Side-chain swaps in a minibinder against pseudouridine synthase

The target is a bacterial pseudouridine synthase: MLATNIKTPSSSAVTHQQNQHDVLLLYKPYGCLSQFTQESGSRWSCLADLIKLPGVYPAGRLDADSEGLLLLTSKGKLQQRLTDPRFGHWRSYWVQVEGTPNQHQLQQLRDGISIQGRQTLPAHVRWLEGDAIPALPERDPPIRFRKTIPTHWLEISLREGRNRQVRRMTAAVGLPTLRLMRCRIDLMDGDPPLSLDGLKPGEWRPVNPSEHKRLMQLLNHQGISSNRRRSRGAGRPGSRHRT

The starting binder is: GPMTEAERAIERLFDEYYEWQLDPDVDPDALDAVADLFRRAMGNVDLEERRAMLDLLRRAAAQ

Structure prediction before any mutation:
Amino acid sequence: MLATNIKTPSSSAVTHQQNQHDVLLLYKPYGCLSQFTQESGSRWSCLADLIKLPGVYPAGRLDADSEGLLLLTSKGKLQQRLTDPRFGHWRSYWVQVEGTPNQHQLQQLRDGISIQGRQTLPAHVRWLEGDAIPALPERDPPIRFRKTIPTHWLEISLREGRNRQVRRMTAAVGLPTLRLMRCRIDLMDGDPPLSLDGLKPGEWRPVNPSEHKRLMQLLNHQGISSNRRRSRGAGRPGSRHRT
Amino acid sequence: GPMTEAERAIERLFDEYYEWQLDPDVDPDALDAVADLFRRAMGNVDLEERRAMLDLLRRAAAQ
């Protein structure tokens, strides 16, 4: 007697995700260009090797030799909103560096440093030790490092995305980068950032309904300037007690 | 003020160093020398030593 396959459990979870392909989160692996077009003669793969869906484009890029969180969308306005430097979305990176950080180096990174003739914006920098070190898959291919020089992990959060900025910053303070992974993108709405949770290298997923709602709110609300003033009581408009 | 010749060489070295890390044909001793120069650039060194470090970076970038 053959098993009855007629009443399979529903596939309705997929059909309940309205616009399930209009925003994706990808764990971009090392060696993949942040574009769908293959480059002739390039040693890099491209996004088409990982995402077989038409009509999505990266909102922000990662270098081919960087790993981590990449957001893709079919919505040009969302792409523009997330990449426009005027909105200053915090991006956090896990950075494996060669050498042992000291407090002076960490403070230089925080305060900003001159790269390409211009100061970087203030950054958040945290030395990750012990249990704070992320449990990551080994990079493929493995990093090259020297046995006689220890490596350490930093978390660096930036509100700007200048060319190879994290790598230039850490090299400039004497801690050359060996591995770089974007781990979070902050939507600046007071809720937790988008993250790599639930993704393995090369995997992608649609954003969940909560994430989707938050992203659409960025498009429907021009409140970035009003949000900057809403919580700290700085303004007292309309006071008539002054001379 | 304008960037010095050494500072411009350092910026070019950033561009090349991370490309060199990806190239299996690049001499690992050259990569290590550049990494050592980056690590030392943070030191509080006297003016003569700083000048020598900047000259090393300039020469490494010219390769």

All structures and effects on binding described here are computed predictions, not measurements.

The first step puts aspartate in place of Leu22, in a binder loop. The starting design has no reliable pose, so the leucine's contacts are unknown. The variant ranks far higher and becomes the incumbent, the design to beat. Asp22 hydrogen-bonds to and rests against the target's Tyr30. A polar partner for that ring probably outweighs the like charge of nearby target Asp65.

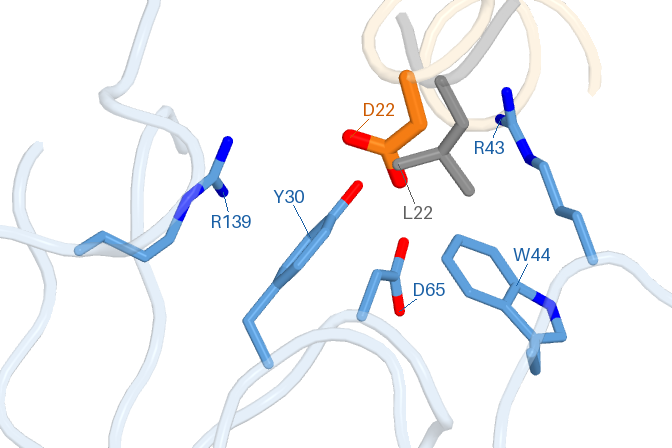
Aspartate (orange) replaces binder Leu22 (gray), with target residues including Tyr30, Asp65 and Arg139 in blue. Each close-up shows one of several predicted models, with close polar atoms joined by dashes; the text follows the consensus of the predictions, so the two can differ.

Next comes isoleucine in place of Phe38, which sits in the binder's second helix and only grazes target Gly174. The swap is expected to enhance affinity and is kept. Ile38 settles against target Ala171 and Pro176, though binder Pro28 stops packing against target Arg144. A compact aliphatic group seems to fit this patch better than a ring.

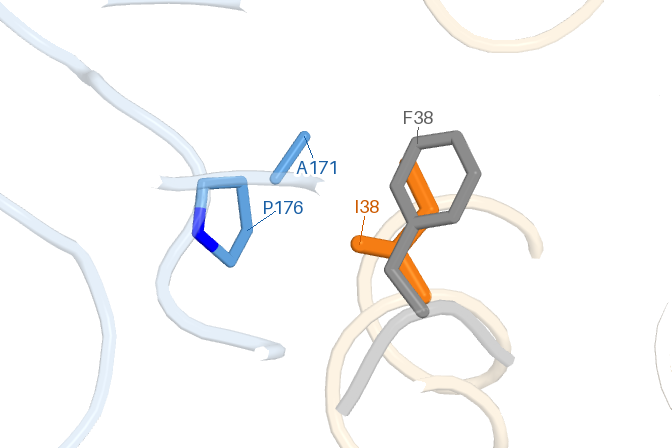
Isoleucine replaces binder Phe38 beside target Ala171 and Pro176.

In the binder's first helix, valine goes in place of Phe14, which lies against target Ala171 and Ala172. This ranks higher and is carried forward. Val14 keeps only the Ala171 contact, and binder Glu11 and Met42 also lose interactions, so the contacts do not explain the gain.

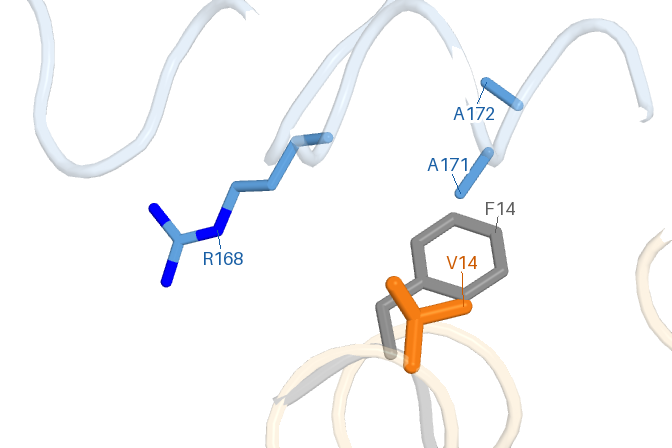
Valine replaces binder Phe14 near target Arg168, Ala171 and Ala172.

One step combines phenylalanine in place of Ile10, asparagine in place of Asp32 and glycine in place of Ala41. Of these binder residues, only Asp32 in the second helix has steady contacts, forming salt bridges with target Arg144 and Arg146. The trio is predicted to be very helpful, and all three stay. Phe10 packs against target Ala171 and Ala172, while Asn32 hydrogen-bonds to Arg144 and leans on Arg146. Binder Met42 gains a backbone-to-backbone hydrogen bond with Ala172, perhaps because glycine frees the loop. No single swap can take the credit.

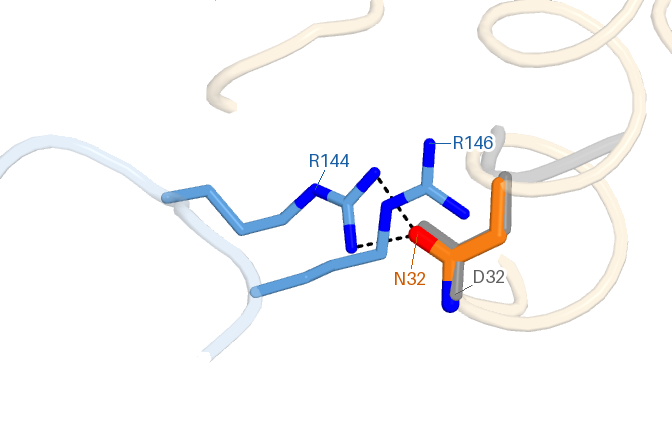
Asparagine replaces binder Asp32 beside target Arg144 and Arg146.

Threonine in place of Asp46 alters a binder loop residue with no lasting target contact. The ranking hardly moves, and the incumbent stands. Thr46 does not engage the target either, which probably explains the indifference.

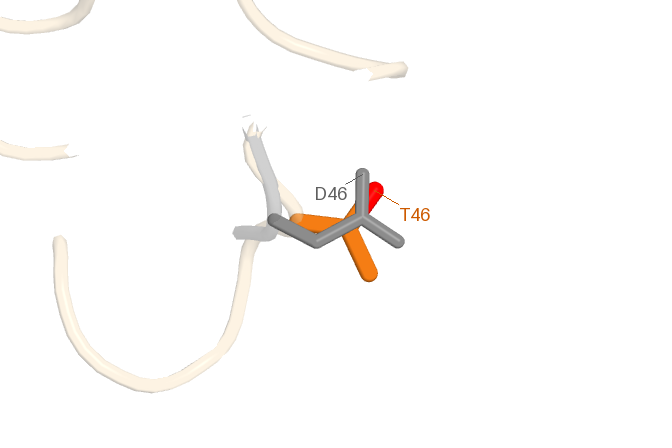
Threonine replaces binder Asp46, with no target residue close enough to show.

Valine is then tried in place of Arg50, in the binder's third helix, also without steady target contact. The design ranks higher and becomes the incumbent. Val50 finds no partner, and binder Phe10 loses touch with target Ala172, so the interface offers no clear reason.

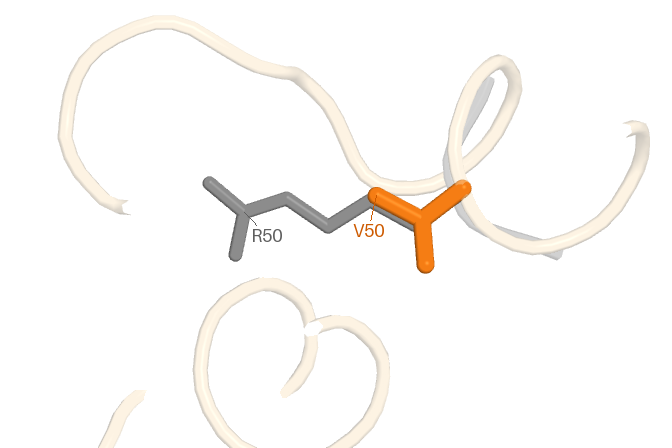
Valine replaces binder Arg50, with no target residue nearby.

Methionine in place of Ile38 changes the binder's contact with target Ala171 and Pro176. It is predicted to be harmless but no help, and is not adopted. Met38 holds only Pro176, suggesting that an aliphatic contact there can suffice.

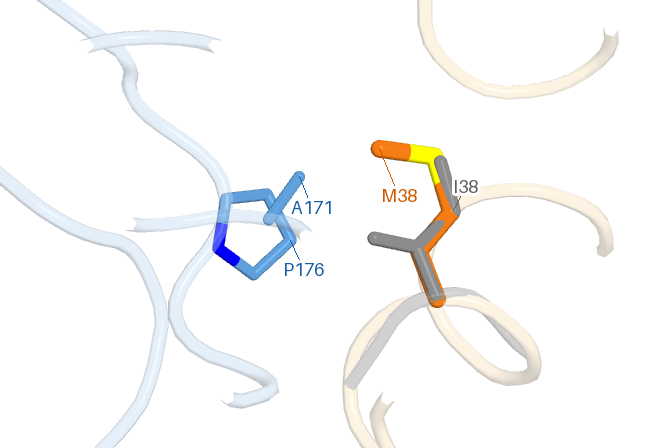
Methionine replaces binder Ile38 near target Ala171 and Pro176.

The next swap is glutamine in place of Leu31, a second-helix binder residue lying against target Arg144. Expected affinity is about the same, and leucine stays. Gln31 lies against the same arginine, so this contact apparently does not require a hydrophobic residue.

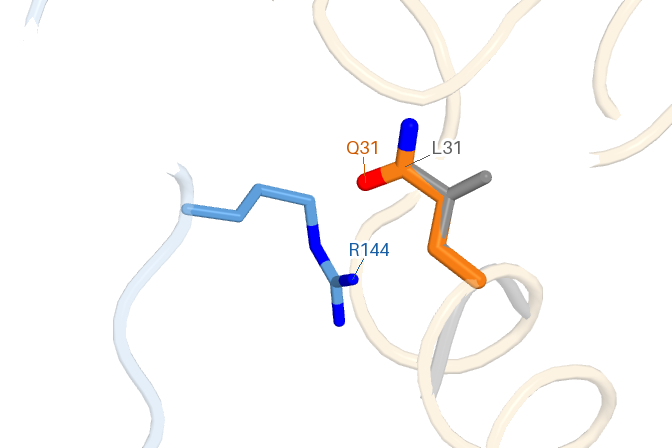
Glutamine replaces binder Leu31 beside target Arg144.

The binder next receives tyrosine in place of Glu11, histidine in place of Arg39 and valine in place of Gly41. Glu11 hydrogen-bonds to the backbone of target Gln116, Arg39 forms a salt bridge with target Glu98 and packs against target Ile149 and Pro176, and Gly41 skims target Ala171 through Gly174. Together the swaps are expected to reduce affinity, and they are dropped. Tyr11 bonds to the backbone of target Ser114, His39 has a hydrogen bond to Glu98 but no salt bridge, and Val41 just brushes target Ala172. Binder Asp22 also lets go of target Tyr30. The lost polar contacts may matter, but the blame cannot be divided.

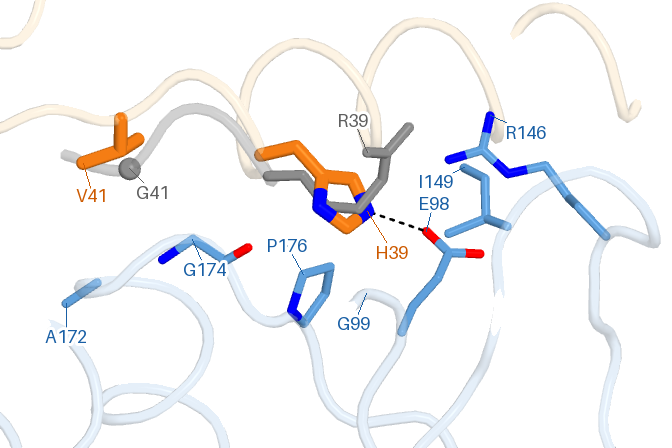
Histidine and valine replace binder Arg39 and Gly41, with target residues including Glu98, Ala172 and Pro176.

Valine in place of Ile38 shortens the binder side chain that meets target Ala171 and Pro176. The two designs rank about level, so isoleucine remains. Val38 reaches both partners, making the extra carbon look dispensable.

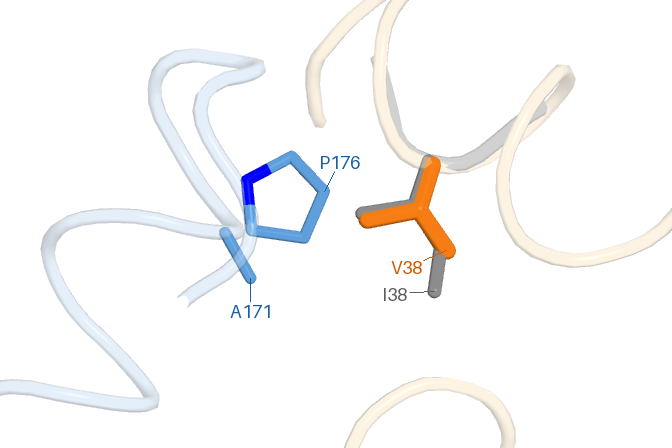
Valine replaces binder Ile38 beside target Ala171 and Pro176.

Glutamine in place of Glu11 removes the charge from the first-helix binder residue bonded to target Gln116's backbone. Predicted binding barely changes, and glutamate is retained. Gln11 only brushes target Ser114 and Ile115, while binder Phe10 regains target Ala172. The hydrogen bond appears either minor or easily offset.

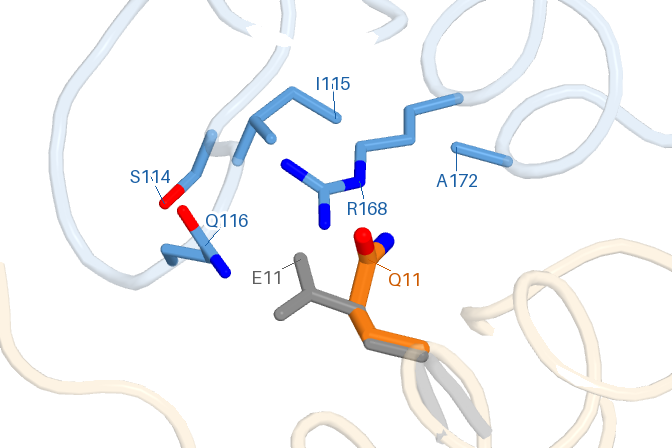
Glutamine replaces binder Glu11 near target Ser114, Ile115 and Gln116.

Tyrosine goes in place of binder Asp22, which by now pairs with target Arg139 as well as bonding to Tyr30. The result is roughly a tie, leaving the incumbent in place. Tyr22 lies along target Arg139, Ile143 and Arg144 and hydrogen-bonds to the target backbone at Arg144 and Leu178. Aspartate and tyrosine can both make side-chain hydrogen bonds, which may be what leucine lacks.

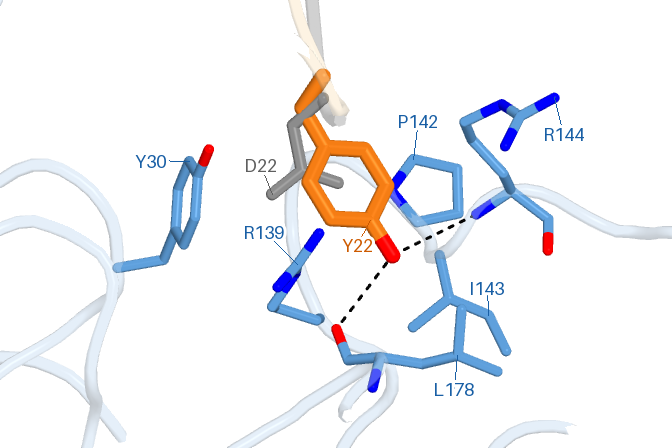
Tyrosine replaces binder Asp22 among target Tyr30, Arg139, Ile143, Arg144 and Leu178.

Another step gives the binder glutamate in place of Phe10 and valine in place of both Ala35 and Asp36. Phe10 rests on target Ala171, Ala35 grazes target Glu98, Arg146 and Pro176, and Asp36 forms a salt bridge with Arg146. The combination ranks far lower and is discarded. None of the new residues holds a steady contact, the pose shifts, and binder Leu31 and Asn32 lose interactions with target Arg144. Removing a hydrophobic contact and a salt bridge together plausibly unseats the binder, despite new contacts elsewhere, though no swap is isolated.

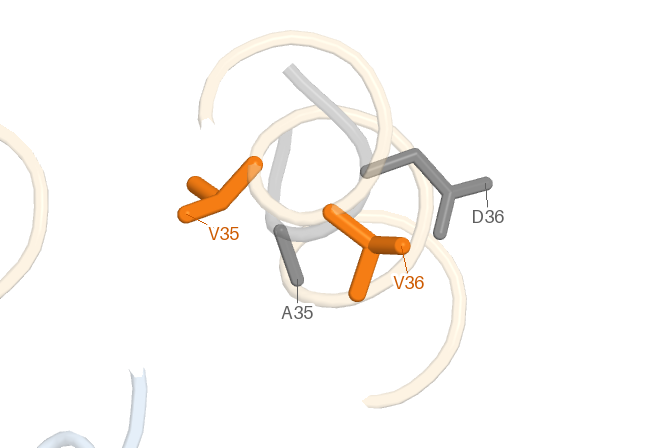
Valines replace binder Ala35 and Asp36, with the old binder laid onto the new pose and no target residue close enough to show.

Tryptophan in place of Ile38 brings a double ring to the binder position facing target Ala171 and Pro176. It is predicted to be very harmful and is rejected. Trp38 touches only Pro176. Binder Glu11 gains a salt bridge with target Arg168, but binder Asn32 loses its bond to target Arg146, and binder Arg39 its bridge to target Glu98. The ring is probably too bulky, consistent with phenylalanine's poorer showing here.

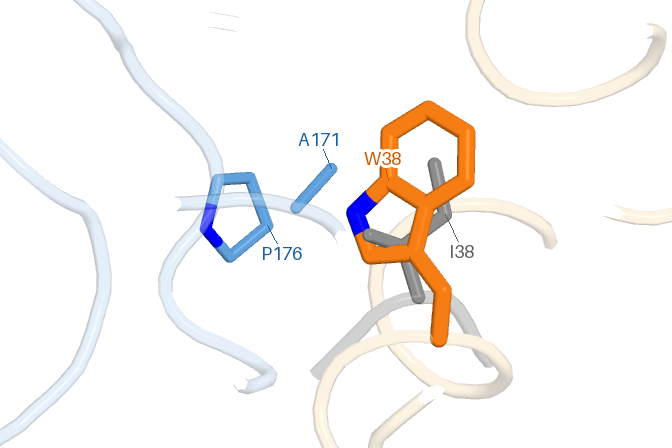
Tryptophan replaces binder Ile38 near target Ala171 and Pro176.

Isoleucine in place of Val14 slightly enlarges a binder residue resting on target Ala171. It ranks alongside the incumbent and is not kept. Ile14 holds that contact while binder Phe10 loses it, so the two may compete for the same small surface.

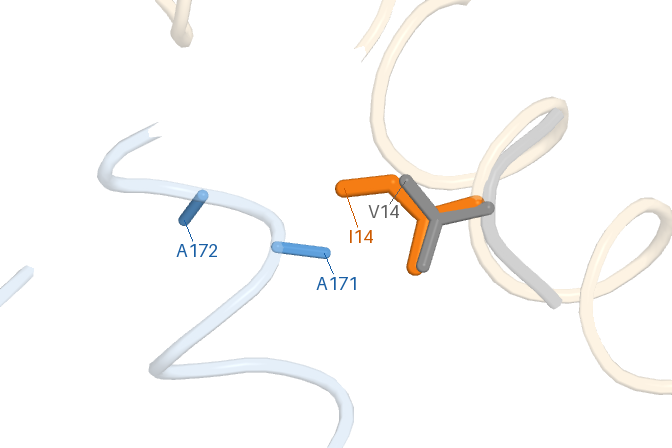
Isoleucine replaces binder Val14 near target Ala171 and Ala172.

Tryptophan goes in place of Asp15, a first-helix binder residue salt-bridged to target Arg168. Little change in affinity is expected, and aspartate stays. Trp15 packs against target Arg164 instead, perhaps making up for the lost charge pair.

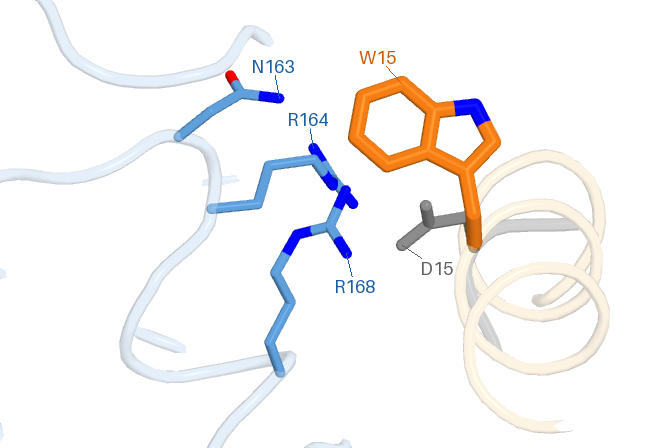
Tryptophan replaces binder Asp15 near target Asn163, Arg164 and Arg168.

The best design overall carries Phe10, Val14, Asp22, Asn32, Ile38, Gly41 and Val50. It ranks far higher than the start, and its interface is predicted with confidence. Its sequence is: GPMTEAERAFERLVDEYYEWQDDPDVDPDALNAVADLIRRGMGNVDLEEVRAMLDLLRRAAAQ

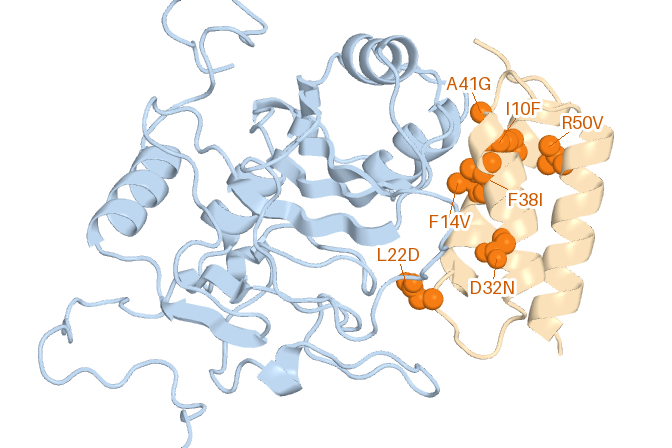
The final complex shows the target in pale blue and the binder in pale orange, with side chains that differ from the start as orange spheres.

Against this target, the predictions favor modest aliphatic side chains over its Ala171 and Pro176: valine or isoleucine at binder position 14, and isoleucine, valine or methionine at 38. The aromatic rings tried at those positions fare worse. At binder position 22 they favor a hydrogen-bonding residue, aspartate or tyrosine, over leucine. Binder Phe10, Asn32 and Gly41 are supported as a group, and Val50 is favored without an evident contact. Binder Tyr18, against target Arg167, Ala171 and Thr177, also forms part of the modelled interface but is never varied.

Binder positions 11, 15, 31 and 46 tolerate the single swaps tried. The predictions favor keeping binder Asn32 and Asp36 at the target's Arg144 and Arg146 loop, and binder Arg39 opposite target Glu98. They argue against removing Phe10, Asp36 or Arg39, or enlarging Ala35 or Gly41, although that warning rests on combined swaps.